Mutating a minibinder against a MAGI1 PDZ domain

The target is a PDZ domain of human membrane-associated guanylate kinase, WW and PDZ domain-containing protein 1 (MAGI1).

Target sequence: HTKLRKSSRGFGFTVVGGDEPDEFLQIKSLVLDGPAALDGKMETGDVIVSVNDTCVLGHTHAQVVKIFQSIPIGASVDLELCR

Starting binder: QRKIVVPEEYAFEYMERVAEEIRREYGRRIYLRSSFDKKDDIYYFYFFFDGEDLPLETYVLKRENGKATLLERIVRIQ

This is the structural model for those sequences.
């Protein structure tokens, strides 16, 4: 569970998965000096459970990307992660 | 679903079509770079927004038996 502020370069992490309905999105890497890396709570392999209280388990990567894209630069996103 | 299994000789052409889909999804110019890891028989396809030095998406394909099979699709969250 973490809160990230969107920078002009995004949130500073990459994901894998979400190519099929029952494939979860997992953190693959953190961008050096990006919001996620500086926050320090996110780790490679974490599963994204929710984005701003919306459960994204079972969502495709495209659906979740659109959620993140809709967040204005400077606004925060609240993420629920599962290890 | 983006489950990819293609004949090896068409892998690059297929990834150019993927690049076109990504251009439509984001509405921005995308360019494609590739590399081949000879030790593990893995193709890496990197998709970049114009002017950026970190890939937006990376497709990792295993070369096996004349085919290229998608192992992993890595997406950088904007």

Every structure here is modelled, and every statement about binding is a prediction drawn from those models rather than a measurement.

1. We begin with L54V, in a binder loop where Leu54 grazes the target's Arg9 and Val31. Predicted binding is slightly reduced, so the starting design remains the parent, the best design so far. The variant cannot be placed reliably on the target, which leaves the reason open.

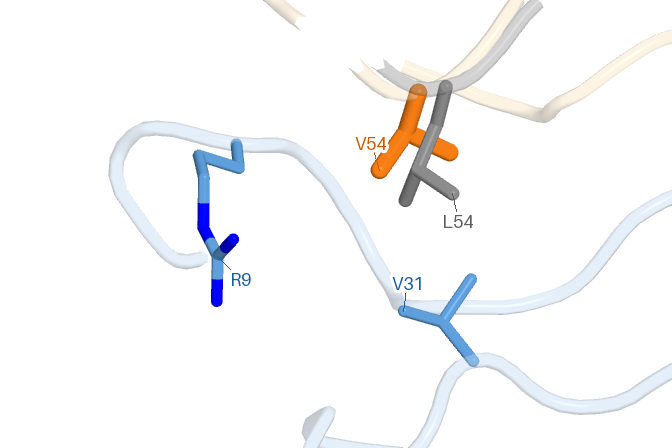
L54V near target Arg9 and Val31, with the old side chain gray, the new one orange and target residues blue. In every panel, a dashed line is a polar contact in that particular model; the description keeps to bonds found in a majority of the models.

2. Next comes Y10N+I74E. Tyr10, in the binder's first helix, has no lasting target contact, while Ile74, in its fifth strand, rests against target Thr14, Val16 and Lys28. The modelled interaction gets stronger, and both mutations are kept. Glu74 preserves that packing and adds hydrogen bonds to target Thr14 and Ser29, while Asn10 stays off the interface. Those bonds may help, but this round cannot separate the mutations.

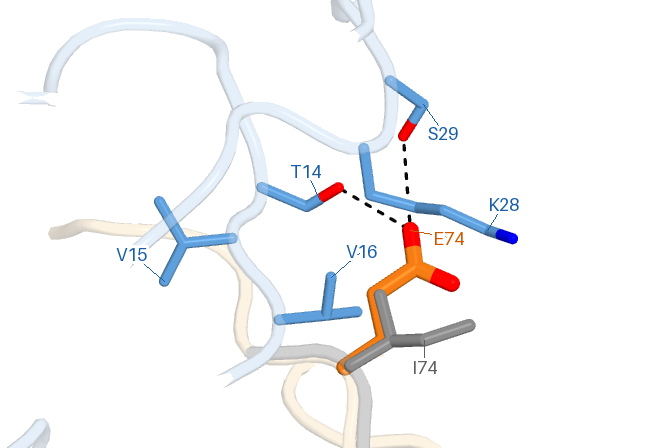
I74E with target Thr14, Val16, Lys28 and Ser29.

3. R2N changes a binder loop residue that brushes target Glu20. Predicted binding is essentially unchanged, and the parent stays. Asn2 only skims target Asp19 and Glu20, suggesting that the arginine's charge contributes little here.

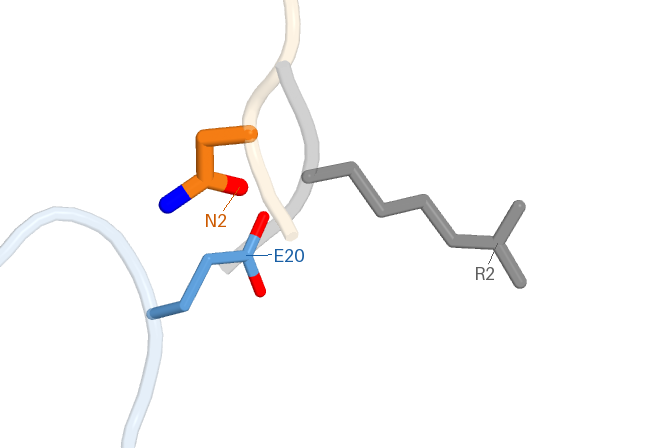
R2N beside target Glu20.

4. Now take I77R, in the binder's tail. Ile77 shares a backbone hydrogen bond with target Phe13 and nestles among Phe13, Val15 and Phe68. The modelled interaction gets far weaker, so Ile77 stays. No trustworthy pose emerges, but a likely cause is the cost of putting a long, charged side chain into a hydrophobic pocket.

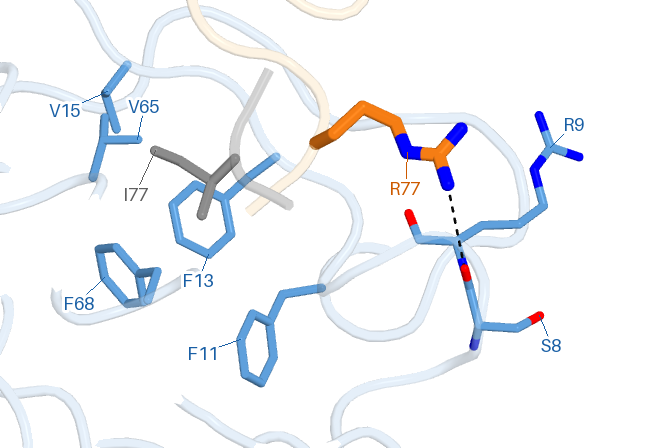
I77R among target Phe11, Phe13, Val15, Val65 and Phe68.

5. Q1S alters the binder's first residue, which has no steady partner in the parent. Predicted binding is slightly improved, and we carry Ser1 forward. It lies against target Glu20, while binder Arg73 loses its hydrogen bond to target His61. Perhaps a smaller residue fits more easily beside the target's acidic loop.

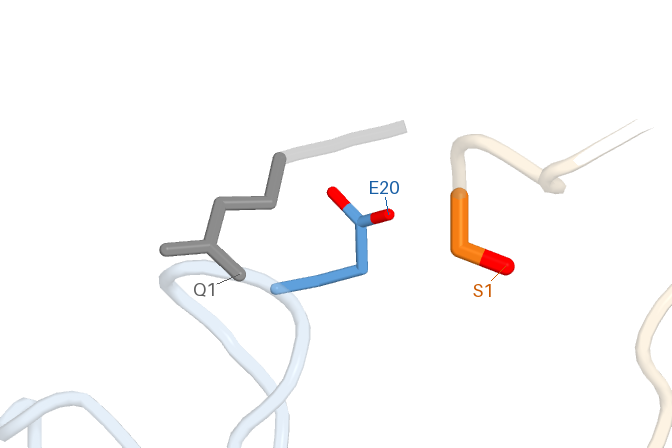
Q1S near target Glu20, with the old binder laid onto the new pose.

6. Y26F removes the hydroxyl from a binder helix residue that leans on target Gln69. The modelled interaction holds about level, and the parent keeps Tyr26. Phe26 touches the same glutamine, so the hydroxyl seems dispensable, although several contacts shift elsewhere.

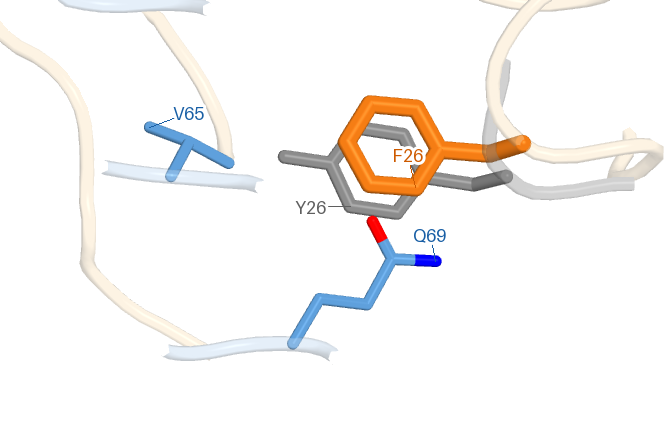
Y26F with target Val65 and Gln69.

7. In R2P+E25Q, binder Arg2 starts with a backbone hydrogen bond to target Glu20, and Glu25, in the helix, just reaches target Val65 and Gln69. Predicted binding is improved, giving a new parent. Pro2 has no stable contact, while Gln25 makes a backbone hydrogen bond to target Gln69. A neutral amide may sit better against the target's helix, though either mutation could be responsible.

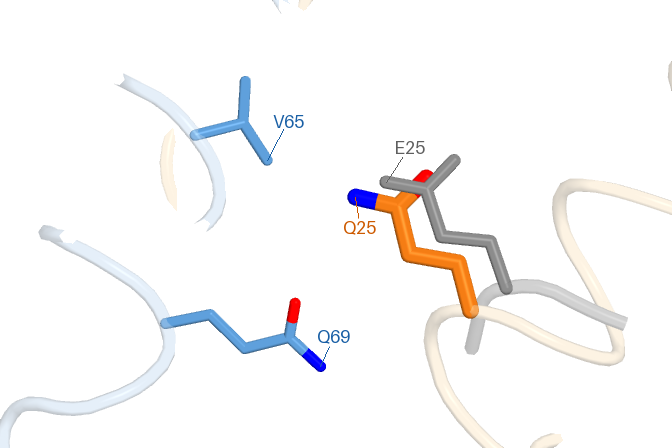
E25Q with target Val65 and Gln69.

8. Consider E52W+E72V. The binder's loop residue Glu52 has no regular partner, whereas Glu72, in the fifth strand, touches target Val16 and forms a salt bridge with Lys28. Predicted binding is greatly reduced, and both mutations are dropped. Trp52 finds no partner either, and Val72 only grazes Val16. Losing the salt bridge is a plausible cause, but the tryptophan's effect is not isolated.

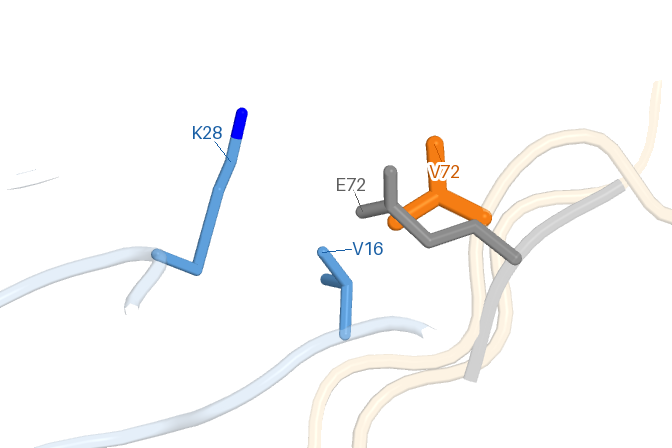
E72V with target Val16 and Lys28.

9. E16R+E74I changes binder Glu16, a helix residue off the interface, and Glu74, which hydrogen-bonds to target Thr14 and Ser29. The modelled interaction gets weaker, so the parent stands. Arg16 makes no steady contact, and Ile74 packs without those bonds. Binder Arg73 also loses its salt bridge to target Asp19, and Ile77 its backbone bond to target Phe11. Any of these losses could contribute.

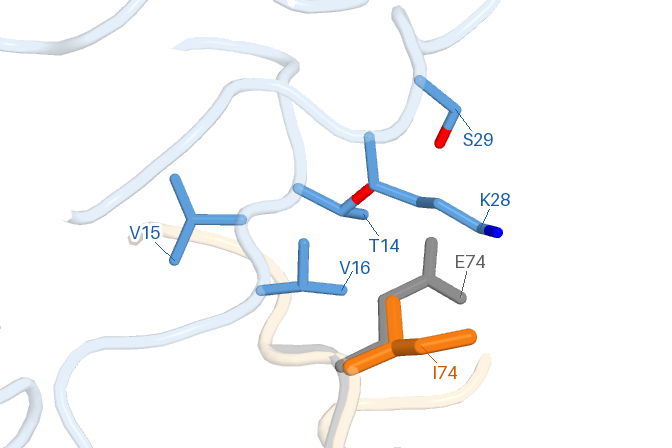
E74I with target Thr14, Val16, Lys28 and Ser29.

10. E52D+E74I again replaces the binder's partner for target Thr14 and Ser29, this time also shortening the noncontacting Glu52. Predicted binding is about unchanged, and neither mutation is adopted. Asp52 stays out of contact and Ile74 again lacks the hydrogen bonds, but binder Gln25 gains bonds to target Ala62 and Lys66, which may compensate.

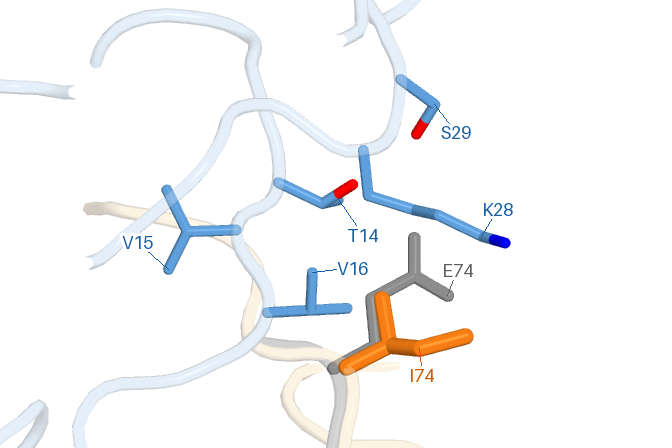
E74I beside target Thr14, Val15, Val16, Lys28 and Ser29.

11. R73Y takes us one step back along the binder's strand, where Arg73 pairs with target Asp19 and lies against His61. Here the modelled interaction weakens, and arginine stays. Tyr73 still touches His61 but cannot form a salt bridge. That loss probably outweighs the new contacts made by binder Ser1 and Lys3.

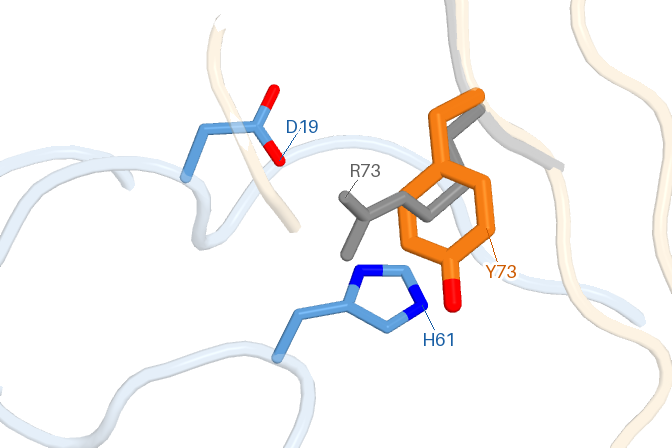
R73Y with target Asp19 and His61.

12. R73S+V75N changes that same arginine along with binder Val75, which pairs backbones with target Val15 and touches His61. Predicted binding is reduced, and we keep the parent. Ser73 makes only glancing contacts, while Asn75 retains the backbone pairing and hydrogen-bonds to His61. The missing salt bridge may again matter, though asparagine's own effect is unknown.

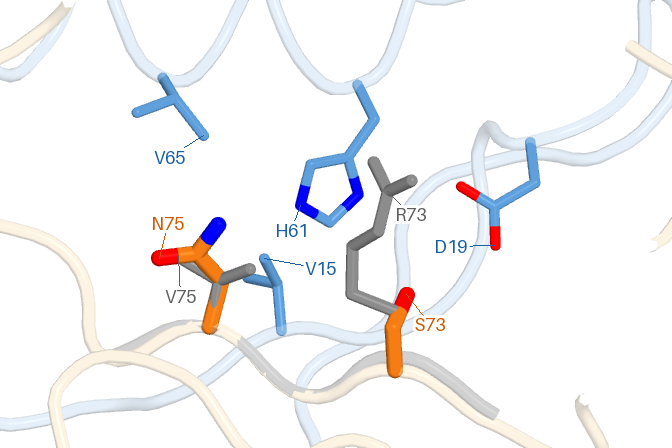
R73S+V75N with target Val15, Asp19, His61 and Val65.

13. S1Q restores the binder's original first residue, where Ser1 now shares a backbone hydrogen bond with target Asp19. The result is a weaker modelled interaction, so serine remains. Gln1 makes the same bond. The preference agrees with round 5, but the contacts do not explain it.

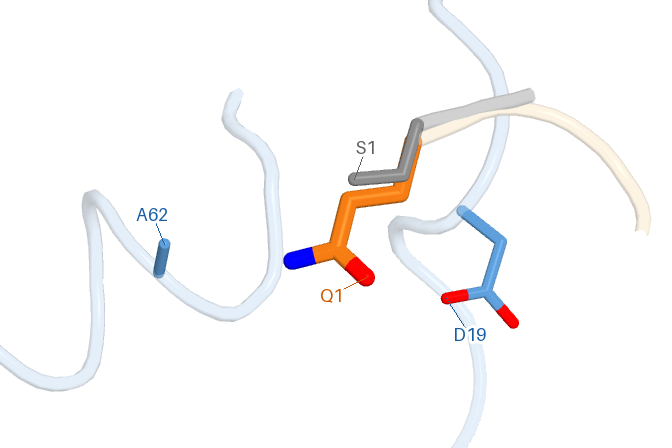
S1Q with target Asp19 and Ala62.

14. V60R lies in the binder's fourth strand, where Val60 has no persistent target contact. The modelled interaction gets slightly stronger, and Arg60 joins the parent. It has no steady partner either, so the small gain goes unexplained.

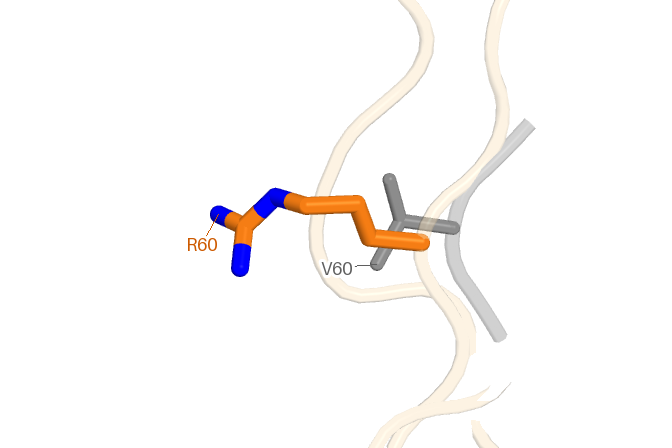
V60R, with no target residue close enough to draw.

15. R76Y replaces a binder strand residue resting on target Thr14. Predicted binding is reduced, and Arg76 is retained. Tyr76 also rests on Thr14, and binder Asp53 even gains a salt bridge to target Arg9. The contacts offer no clear reason for the decline.

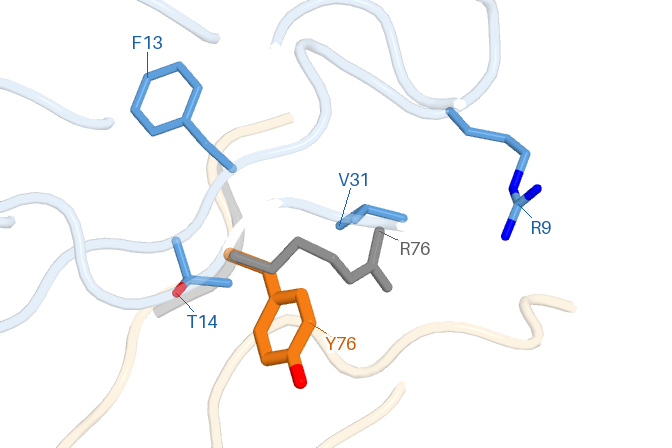
R76Y with target Arg9, Phe13, Thr14 and Val31.

16. Now E74I comes alone, replacing the binder glutamate bonded to target Thr14 and Ser29. The modelled interaction gets weaker, so Glu74 stays. Ile74 keeps the packing but loses those bonds, and binder Arg73 loses its bond to target His61. This isolates a preference for glutamate, probably because its carboxylate accepts hydrogen bonds, although round 10 suggests that the loss can be offset.

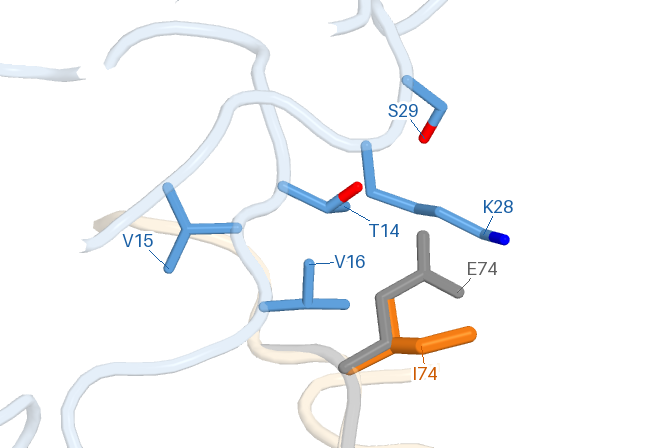
E74I against target Thr14, Val16, Lys28 and Ser29.

17. Q25Y enlarges a binder helix residue that, in this parent, lightly touches target Ala62, Val65 and Gln69. Predicted binding is reduced, and the mutation is set aside. Tyr25 presses on Val65 and hydrogen-bonds to Gln69, but binder Tyr26 loses Val65 and binder Arg73 loses target His61. The ring may gain its contacts at the expense of others.

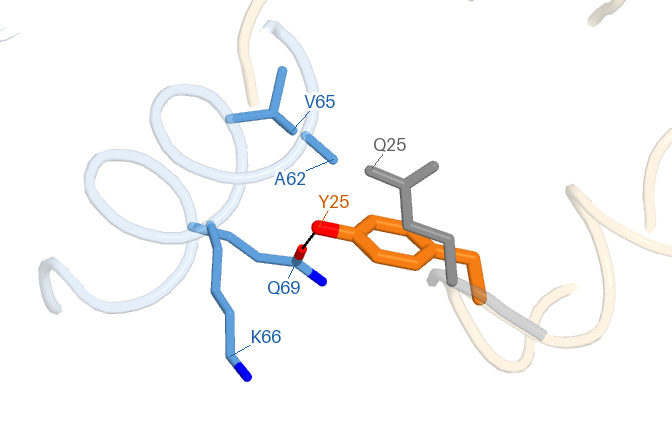
Q25Y with target Ala62, Val65, Lys66 and Gln69.

18. V75T swaps a methyl for a hydroxyl where the binder's backbone pairs with target Val15. Predicted binding is improved, and Thr75 is kept. It preserves the pairing, hydrogen-bonds to target His61 and packs against Val65, while binder Arg73 gives up its own bond to His61. Threonine probably suits this spot by offering a hydroxyl to the histidine and a methyl to the valine. A new salt bridge from binder Lys3 to target Glu20 may also help.

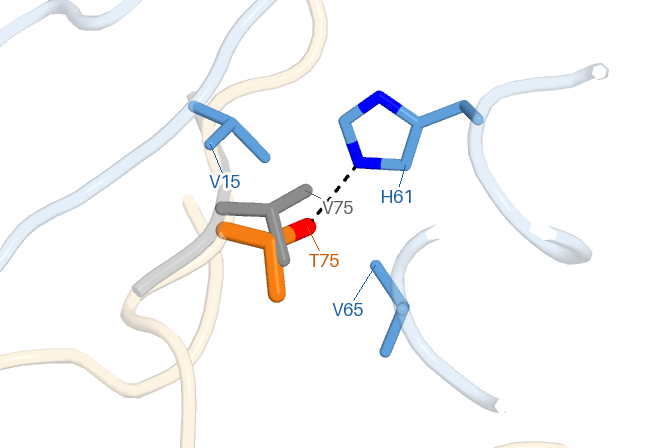
V75T with target Val15, His61 and Val65.

The best design is the one from round 18, carrying Q1S+R2P+Y10N+E25Q+V60R+I74E+V75T. Its predicted binding is far better than that of the starting design, and its interface is modelled with confidence.

Final binder: SPKIVVPEENAFEYMERVAEEIRRQYGRRIYLRSSFDKKDDIYYFYFFFDGEDLPLETYRLKRENGKATLLERETRIQ

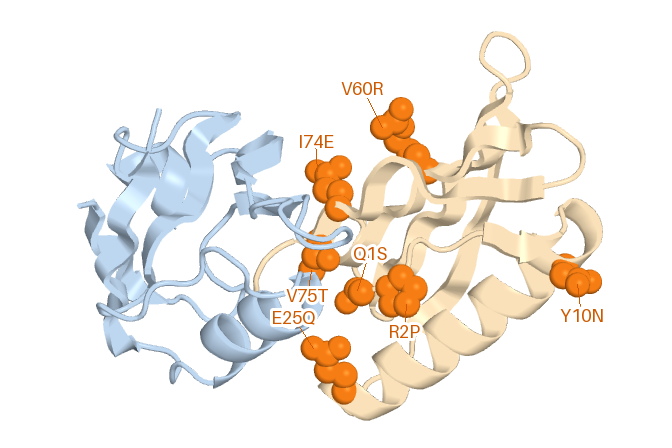
The final complex, with the target pale blue, the binder pale orange and side chains that differ from the start as orange spheres.

So what does this target want? The predictions favor a binder whose last strand and tail, residues 72 to 77, carry the interface, forming backbone hydrogen bonds with target Phe11, Phe13 and Val15. They favor hydrophobic Ile77 in the pocket lined by target Phe13, Val15, Val65 and Phe68, Thr75 facing target His61, and Glu74 reaching target Thr14 and Ser29. Complementary charges also appear useful: binder Arg73 opposite target Asp19 and, on less direct evidence, binder Glu72 opposite target Lys28.

Around this core, binder Gln25 and Tyr26 meet target Gln69, with phenylalanine tolerated at 26, and serine is preferred to glutamine at binder position 1. The predictions argue against arginine at 77, against tyrosine at 25, 73 or 76, and against giving up the strand's salt bridges.